# Design review: a nanobody against an S4 domain protein

This site asks a binder to cover nonpolar surface while accommodating charges of both signs. The target is an RNA-binding S4 domain-containing protein from Acetobacteraceae, and it presents an acidic stretch dotted with leucines and prolines beside a region bearing several arginines. The binder is a 125-residue nanobody.

Target sequence: MNKPTSQQEGPDEAQLDQLPDQLPEQRLDVWFYNARLAKTRALTAKLAGSGKVRLNGRRLTKAHAKVRPGDVLTFPAPGNSREAKVLVWRVRACVERRGPAKLAQRLYAALPPNPS

Starting nanobody: QVQLQESGGGLVQAGGSLRLSCAASGRTFGISKVGWFRKAPGKEREFVAAIQLIRGDTYYADSVKGRFAFSRDNAKNTVYLQMNSLKPEDTAVYYCVARVVVRTPRGGVTPIDYWGQGTQVTVSS

Co-folded model of the target and the binder:
Amino acid sequence: MNKPTSQQEGPDEAQLDQLPDQLPEQRLDVWFYNARLAKTRALTAKLAGSGKVRLNGRRLTKAHAKVRPGDVLTFPAPGNSREAKVLVWRVRACVERRGPAKLAQRLYAALPPNPS
Amino acid sequence: QVQLQESGGGLVQAGGSLRLSCAASGRTFGISKVGWFRKAPGKEREFVAAIQLIRGDTYYADSVKGRFAFSRDNAKNTVYLQMNSLKPEDTAVYYCVARVVVRTPRGGVTPIDYWGQGTQVTVSS
Repeated sequence: MNKPTSQQEGPDEAQLDQLPDQLPEQRLDVWFYNARLAKTRALTAKLAGSGKVRLNGRRLTKAHAKVRPGDVLTFPAPGNSREAKVLVWRVRACVERRGPAKLAQRLYAALPPNPS
Repeated sequence: QVQLQESGGGLVQAGGSLRLSCAASGRTFGISKVGWFRKAPGKEREFVAAIQLIRGDTYYADSVKGRFAFSRDNAKNTVYLQMNSLKPEDTAVYYCVARVVVRTPRGGVTPIDYWGQGTQVTVSS
């Protein structure tokens, strides 16, 4: 019983709803796009389905895998980098659509690579 | 599941200030909003303020706007409510609430609200 009183209908609870909610889960390719890992959905789908992404230590085989806040992703850095660079990101949040870079940075926390 | 611990309540004279804290523990990664509600004897529970954690947007009840302000410490999973220019009418038990949006078994989504146990704020005249 975490509530202090019985549920009451009133404008105060509607005012809590005035702020947008986050999503409880999201397709990995969409999440990568919203986190601005790549510029297009096609590029993030290619990475998500590449077989090179691990979710909580398990190698993913399908681009449609879903992620949730708290999940840990390990994957190769995309783009023009020639160095073999592995990123380890913890998912902090899932949002409905791609936003500016400052919002995208809040969707994950970077962890040290190879935390053995 | 999320556990919340409020602190910072107490007795203060009118015109004074208090800072409430709401510290979250447990599975905190999915928290989307933190809010404050208050309950005074003989009155219905009322909304005080809320913050959306990812975007940083805030929303205040008209009765506290300009006097109360959020801040946060993301490293400690804690939000703060600075309460200035307190009035006797602010006397209440203050509860923090953390909202997590979860997927239902039927494929939809629903908010789940986790409530703290409350902290008493008493403003004497």

Every structure and binding effect here is a model's presumably reasonable estimate, and none is measured. Numbering runs sequentially along each chain and follows no antibody scheme. All mutations are in the binder, and each variant is compared with the working design, meaning the best one so far.

## Ile54Asp

The predicted verdict on Ile54Asp is greatly reduced binding. In CDR2, Ile54 rests against target Gln22, Ala93, Leu103 and Arg106, and its backbone hydrogen-bonds to that arginine. Aspartate could in principle pair with the arginine, but the variant has no reliable docking arrangement. Placing a charge in this partly nonpolar spot probably costs too much.

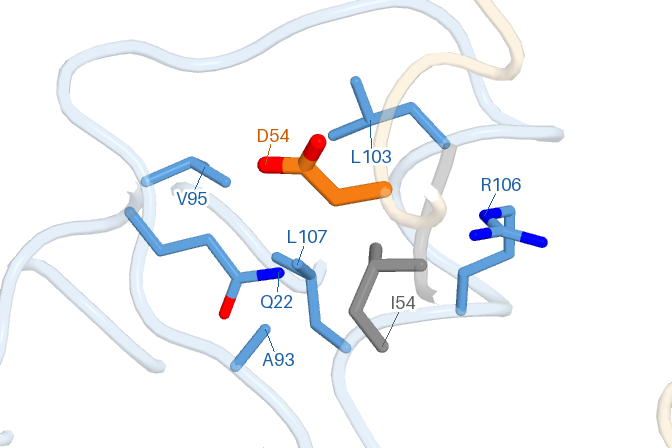
Ile54Asp near target Gln22, Ala93, Leu103 and Arg106, with the old side chain gray, the new one orange and target residues blue. Throughout, dashed lines are the polar contacts of just the one model drawn; the text counts only contacts that most of the models share.

## Ser32Thr and Tyr59Glu

Modelled binding by the Ser32Thr and Tyr59Glu variant trails that of the working design. Ser32 in CDR1 meets target Gln22, while Tyr59 in CDR2 lies against target Gln15 and Gln18. The variant cannot be placed with confidence. Trading a ring for a negative charge beside an acidic helix may hurt, though threonine could also contribute.

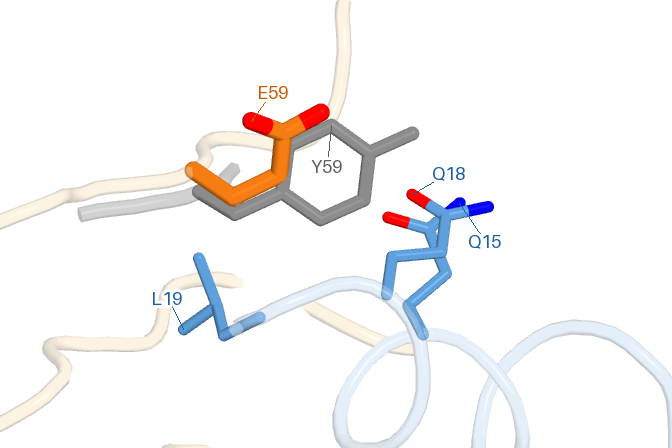
Tyr59Glu beside target Gln15, Gln18 and Leu19.

## Val102Glu and Arg103Tyr

Carrying Val102Glu and Arg103Tyr, the binder is expected to attach less firmly. In CDR3, Val102 only grazes target Pro24, but Arg103 forms a salt bridge with target Glu25. The new contacts are uncertain. Together the mutations remove a positive charge and add a negative one, which plausibly suits this acidic neighbourhood poorly.

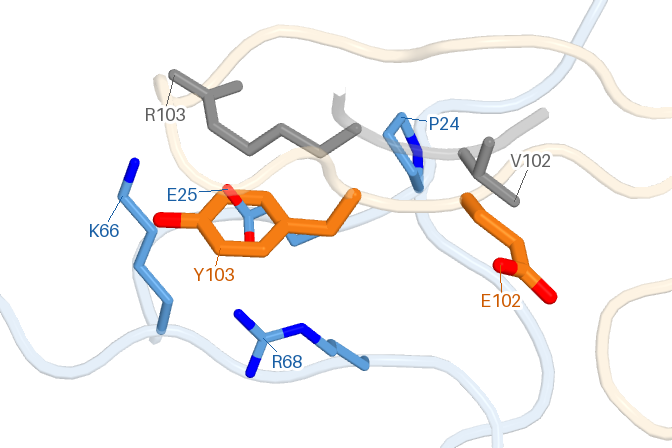
Val102Glu and Arg103Tyr, overlaid on the earlier pose, near target Pro24, Glu25, Lys66 and Arg68.

## Asp57Asn and Arg99Gly

Per the model, Asp57Asn with Arg99Gly probably impairs recognition of the target. Asp57 in CDR2 has marginal contact with target Leu19, whereas Arg99 in CDR3 leans on target Leu16 and pairs with Asp17. No dependable complex emerges. Losing the arginine's reach and charge seems the likelier cause, although neither mutation is tested alone.

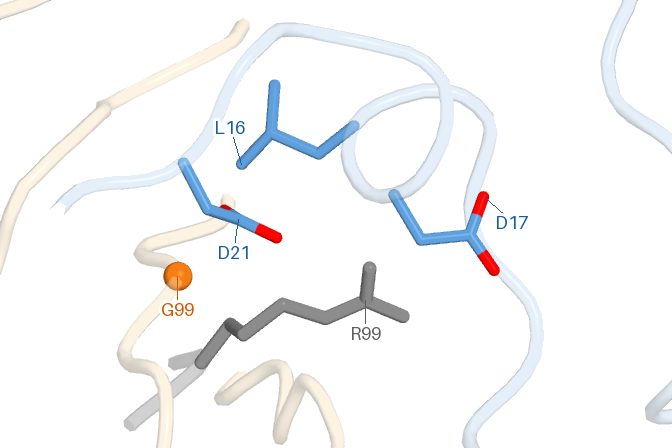
Arg99Gly with target Leu16, Asp17 and Asp21.

## Ile31Arg and Ala50Pro

Here is what Ile31Arg and Ala50Pro do to this binder: they sharply lower predicted affinity. Ile31 in CDR1 just brushes target Gln22, and Ala50 in CDR2 skims target Leu16 and Leu19. These faint contacts do not explain the loss, and the variant's placement is unresolved. Either mutation might disturb the nanobody's own shape.

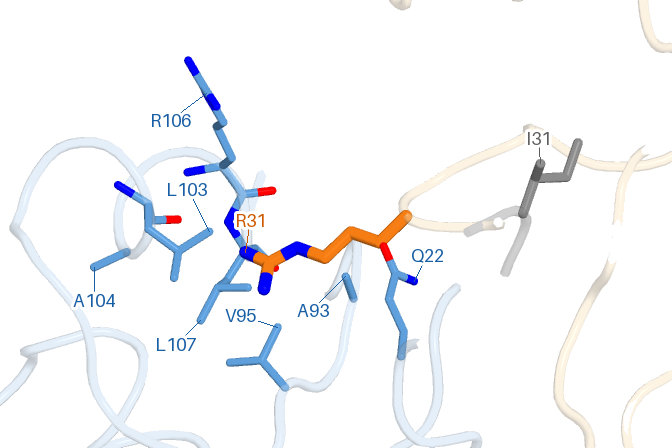
Ile31Arg, superimposed on the earlier pose, near target Gln22, Ala93, Val95 and Leu103.

## Arg103Glu

For Arg103Glu, the computed verdict is much weaker binding. Reversing this CDR3 charge puts an acid where the arginine pairs with target Glu25, and the model no longer settles on a pose. Repulsion is the natural inference, and this single mutation shows that the position matters in its own right.

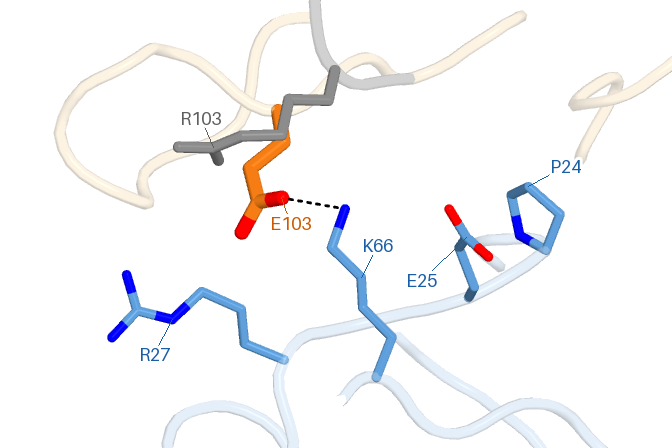
Arg103Glu among target Pro24, Glu25, Arg27 and Lys66.

## Ser32Gln and Arg103Lys

Predicted binding by the Ser32Gln and Arg103Lys variant resembles that of the working design. Lysine keeps the salt bridge to target Glu25, consistent with a preference for positive charge, but sits near the similarly charged target Lys66. Gln32 retains contact with target Gln22, adds a hydrogen bond to its backbone and reaches Asp21. Losses elsewhere, including backbone hydrogen bonds from binder Glu46 and Arg55, may offset these gains. The starting sequence remains the working design.

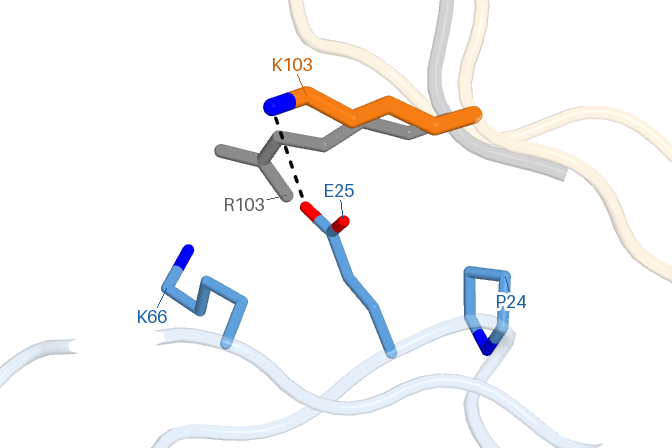
Arg103Lys beside target Pro24, Glu25 and Lys66.

## Lys33Arg and Ile51Val

With Lys33Arg and Ile51Val, the binder is predicted to hold the target less firmly. Lys33 in CDR1 hydrogen-bonds to the backbone of target Leu16 and Leu19 and forms a salt bridge with Asp21. Ile51 in CDR2 scarcely reaches target Leu19. The variant's geometry is uncertain, but arginine's broad tip may fit poorly where lysine's compact amine sits. An effect of valine cannot be excluded.

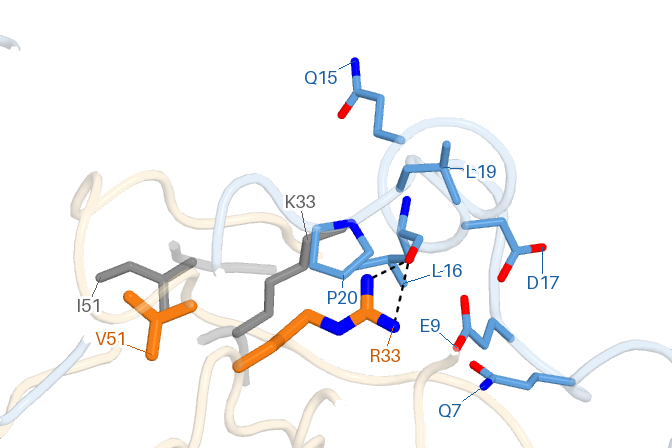
Lys33Arg and Ile51Val near target Leu16, Asp17, Leu19 and Pro20.

## Arg55Tyr

According to the model, Arg55Tyr probably enhances recognition. Arg55 in CDR2 contributes a backbone hydrogen bond to target Arg106. Tyrosine gives that up and settles against target Pro20, Val95 and Leu103, a nonpolar patch that likely suits a ring better than a charge. Binder Gln52 also gains a hydrogen bond to the backbone of target Pro20, while binder Val101 loses touch with target Asp21. Tyr55 enters the working design.

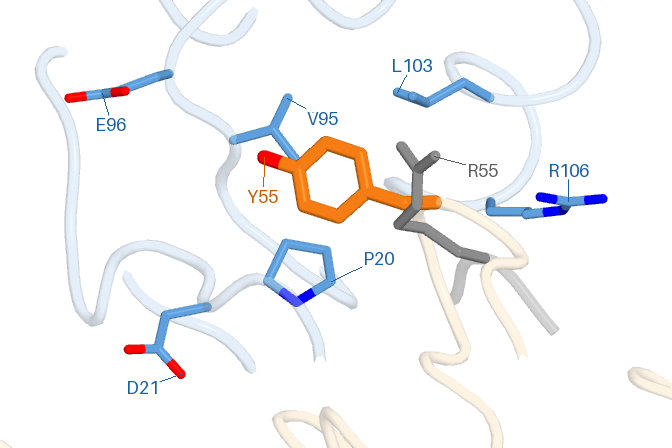
Arg55Tyr with target Pro20, Val95, Leu103 and Arg106.

## Phe29Trp and Tyr114Arg

What Phe29Trp and Tyr114Arg do together is raise predicted affinity. In CDR1, tryptophan lies on the same target residues as phenylalanine: Pro69, Gly70 and Arg90. Position 114 in CDR3 makes no persistent contact before or after. A larger ring may cover the patch better, or added positive charge may suit the acidic stretch; the contacts do not decide it. Both mutations are carried forward.

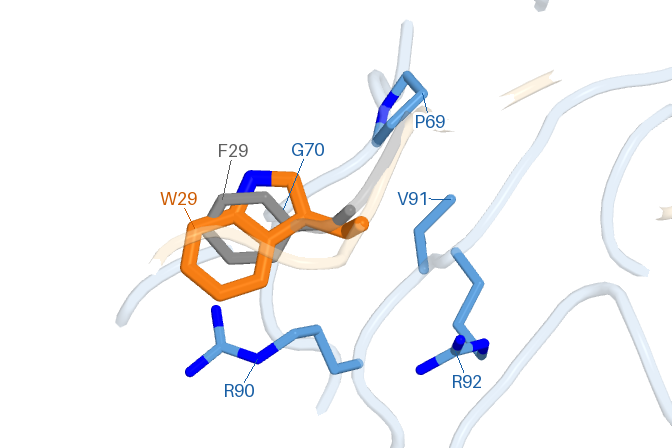
Phe29Trp beside target Pro69, Gly70 and Arg90.

## Trp29Phe and Gly56Glu

The modelled verdict on Trp29Phe with Gly56Glu is reduced binding. Phenylalanine still meets target Pro69, Gly70 and Arg90. In CDR2, Glu56 forms a salt bridge with target Arg106, which glycine hardly reaches, but binder Asn77 loses its hydrogen bond to target Arg92. The result fits a preference for the larger ring at position 29 without proving it, and the pair is set aside.

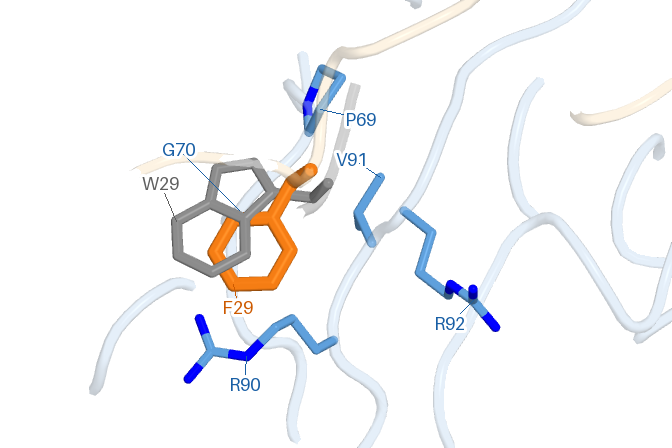
Trp29Phe beside target Pro69, Gly70, Arg90 and Arg92.

## Gly30Tyr and Ala50Trp

Computed binding by the Gly30Tyr and Ala50Trp variant falls far behind that of the working design. Gly30 in CDR1 shares a main-chain hydrogen bond with target Arg92, and Ala50 lightly contacts target Leu16 and Leu19. No trustworthy pose results. Both mutations replace tiny residues with large rings, so crowding at either position is plausible.

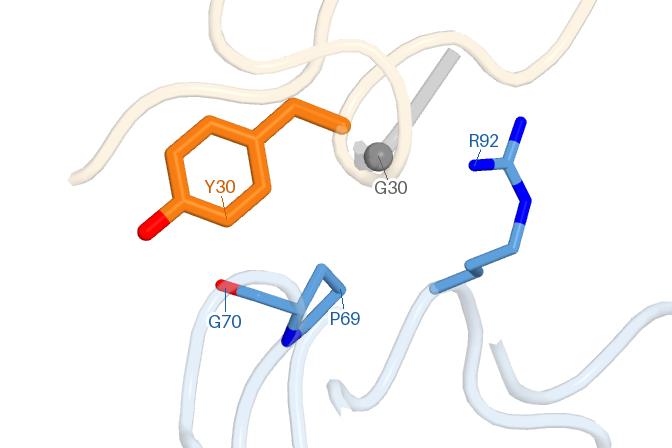
Gly30Tyr, laid onto the earlier pose, near target Pro69, Gly70 and Arg92.

## Gly56Glu and Val101Tyr

Carrying Gly56Glu and Val101Tyr, the binder is expected to attach more firmly. Glu56 again pairs with target Arg106. In CDR3, where Val101 has no lasting contact, tyrosine lies against target Gln22 and Pro24 and hydrogen-bonds to the Gln22 backbone. Binder Val109 gains contact with target Arg68, although binder Arg103 loses its bridge to target Glu25.

Because Glu56 also appears in a variant predicted to be weaker, its salt bridge does not guarantee a gain. Tyr101 may well help, but it is never isolated. Both join the working design.

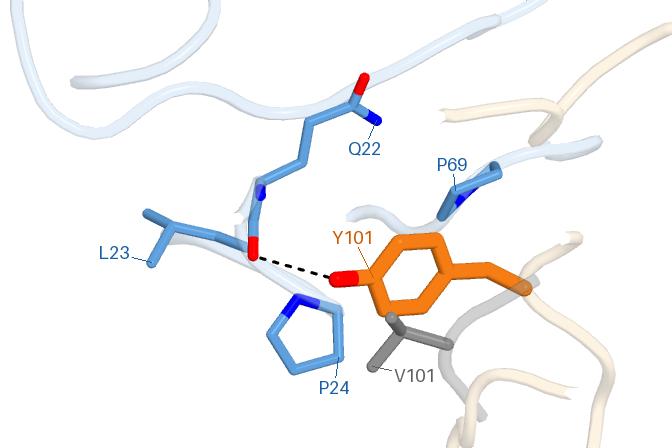
Val101Tyr with target Gln22, Leu23, Pro24 and Pro69.

## Gly30Ser and Tyr55Arg

Per the model, Gly30Ser with Tyr55Arg probably impairs recognition severely. Ser30 loses glycine's backbone bond to target Arg92, and Arg55 only skirts the patch that tyrosine covers. Binder Trp29 also loses target Pro69, and binder Lys33 loses its salt bridge to target Asp21. The reversal agrees with the earlier single mutation at position 55, though serine may share the blame.

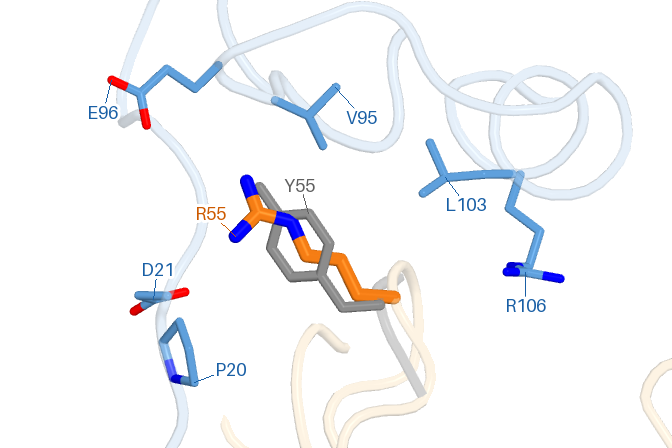
Tyr55Arg with target Pro20, Val95, Leu103 and Arg106.

## Thr28Trp and Trp29Ser

Here is the effect of Thr28Trp and Trp29Ser: predicted affinity drops steeply. The backbone of Thr28 in CDR1 hydrogen-bonds to target Arg92, whereas Trp28 finds no stable partner. Ser29 makes hydrogen bonds to the backbone of target Pro69 and Gly70 but gives up Arg90, and binder Gly30 loses its bond to target Arg92. Moving the ring one position along apparently unseats this loop, and neither mutation is kept.

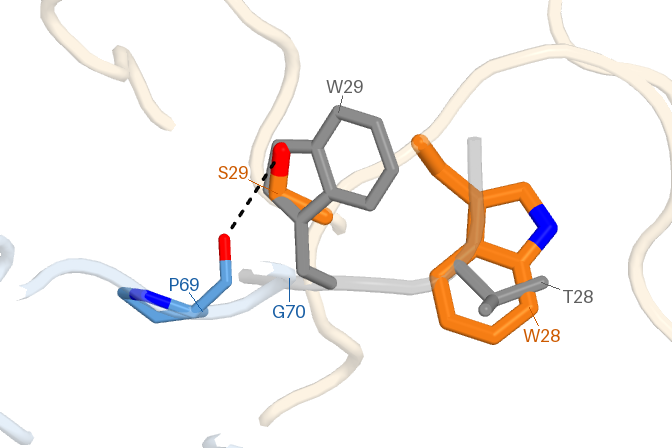
Thr28Trp and Trp29Ser near target Pro69 and Gly70, with the old binder overlaid on the new pose.

## Phe29Trp, Arg55Tyr, Gly56Glu, Val101Tyr and Tyr114Arg together

The best design carries these five mutations. It is predicted to bind far better than the starting nanobody, and its interface is modelled with confidence.

Final sequence: QVQLQESGGGLVQAGGSLRLSCAASGRTWGISKVGWFRKAPGKEREFVAAIQLIYEDTYYADSVKGRFAFSRDNAKNTVYLQMNSLKPEDTAVYYCVARVYVRTPRGGVTPIDRWGQGTQVTVSS

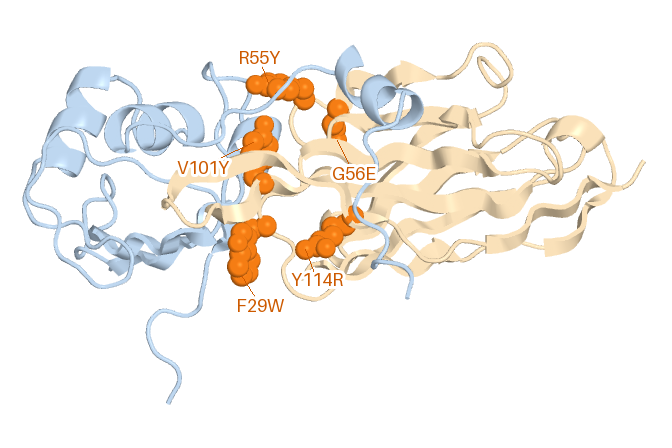
The whole final complex, with the target pale blue, the binder pale orange and side chains that differ from the start as orange spheres.

The predictions favor binder rings on the target's proline-containing patches: Tyr55 on target Pro20, Val95 and Leu103, Trp29 on target Pro69, Gly70 and Arg90, and Tyr101 on target Gln22 and Pro24. Only Tyr55 has its benefit isolated. Beside it, binder position 54 does much better with nonpolar isoleucine than with aspartate.

Around these contacts, the favored design matches charges: binder Lys33 with target Asp21, binder Arg99 with target Asp17, and binder Glu56 with target Arg106. Binder position 103 appears to want a positive side chain, although its partner shifts from target Glu25 to Asp71.

The predictions argue most directly against acids at binder positions 54 and 103. Paired mutations also suggest keeping Thr28 and Gly30, whose backbones hold target Arg92, retaining Lys33, Tyr59 and Arg99, and avoiding proline or a bulky ring in place of binder Ala50.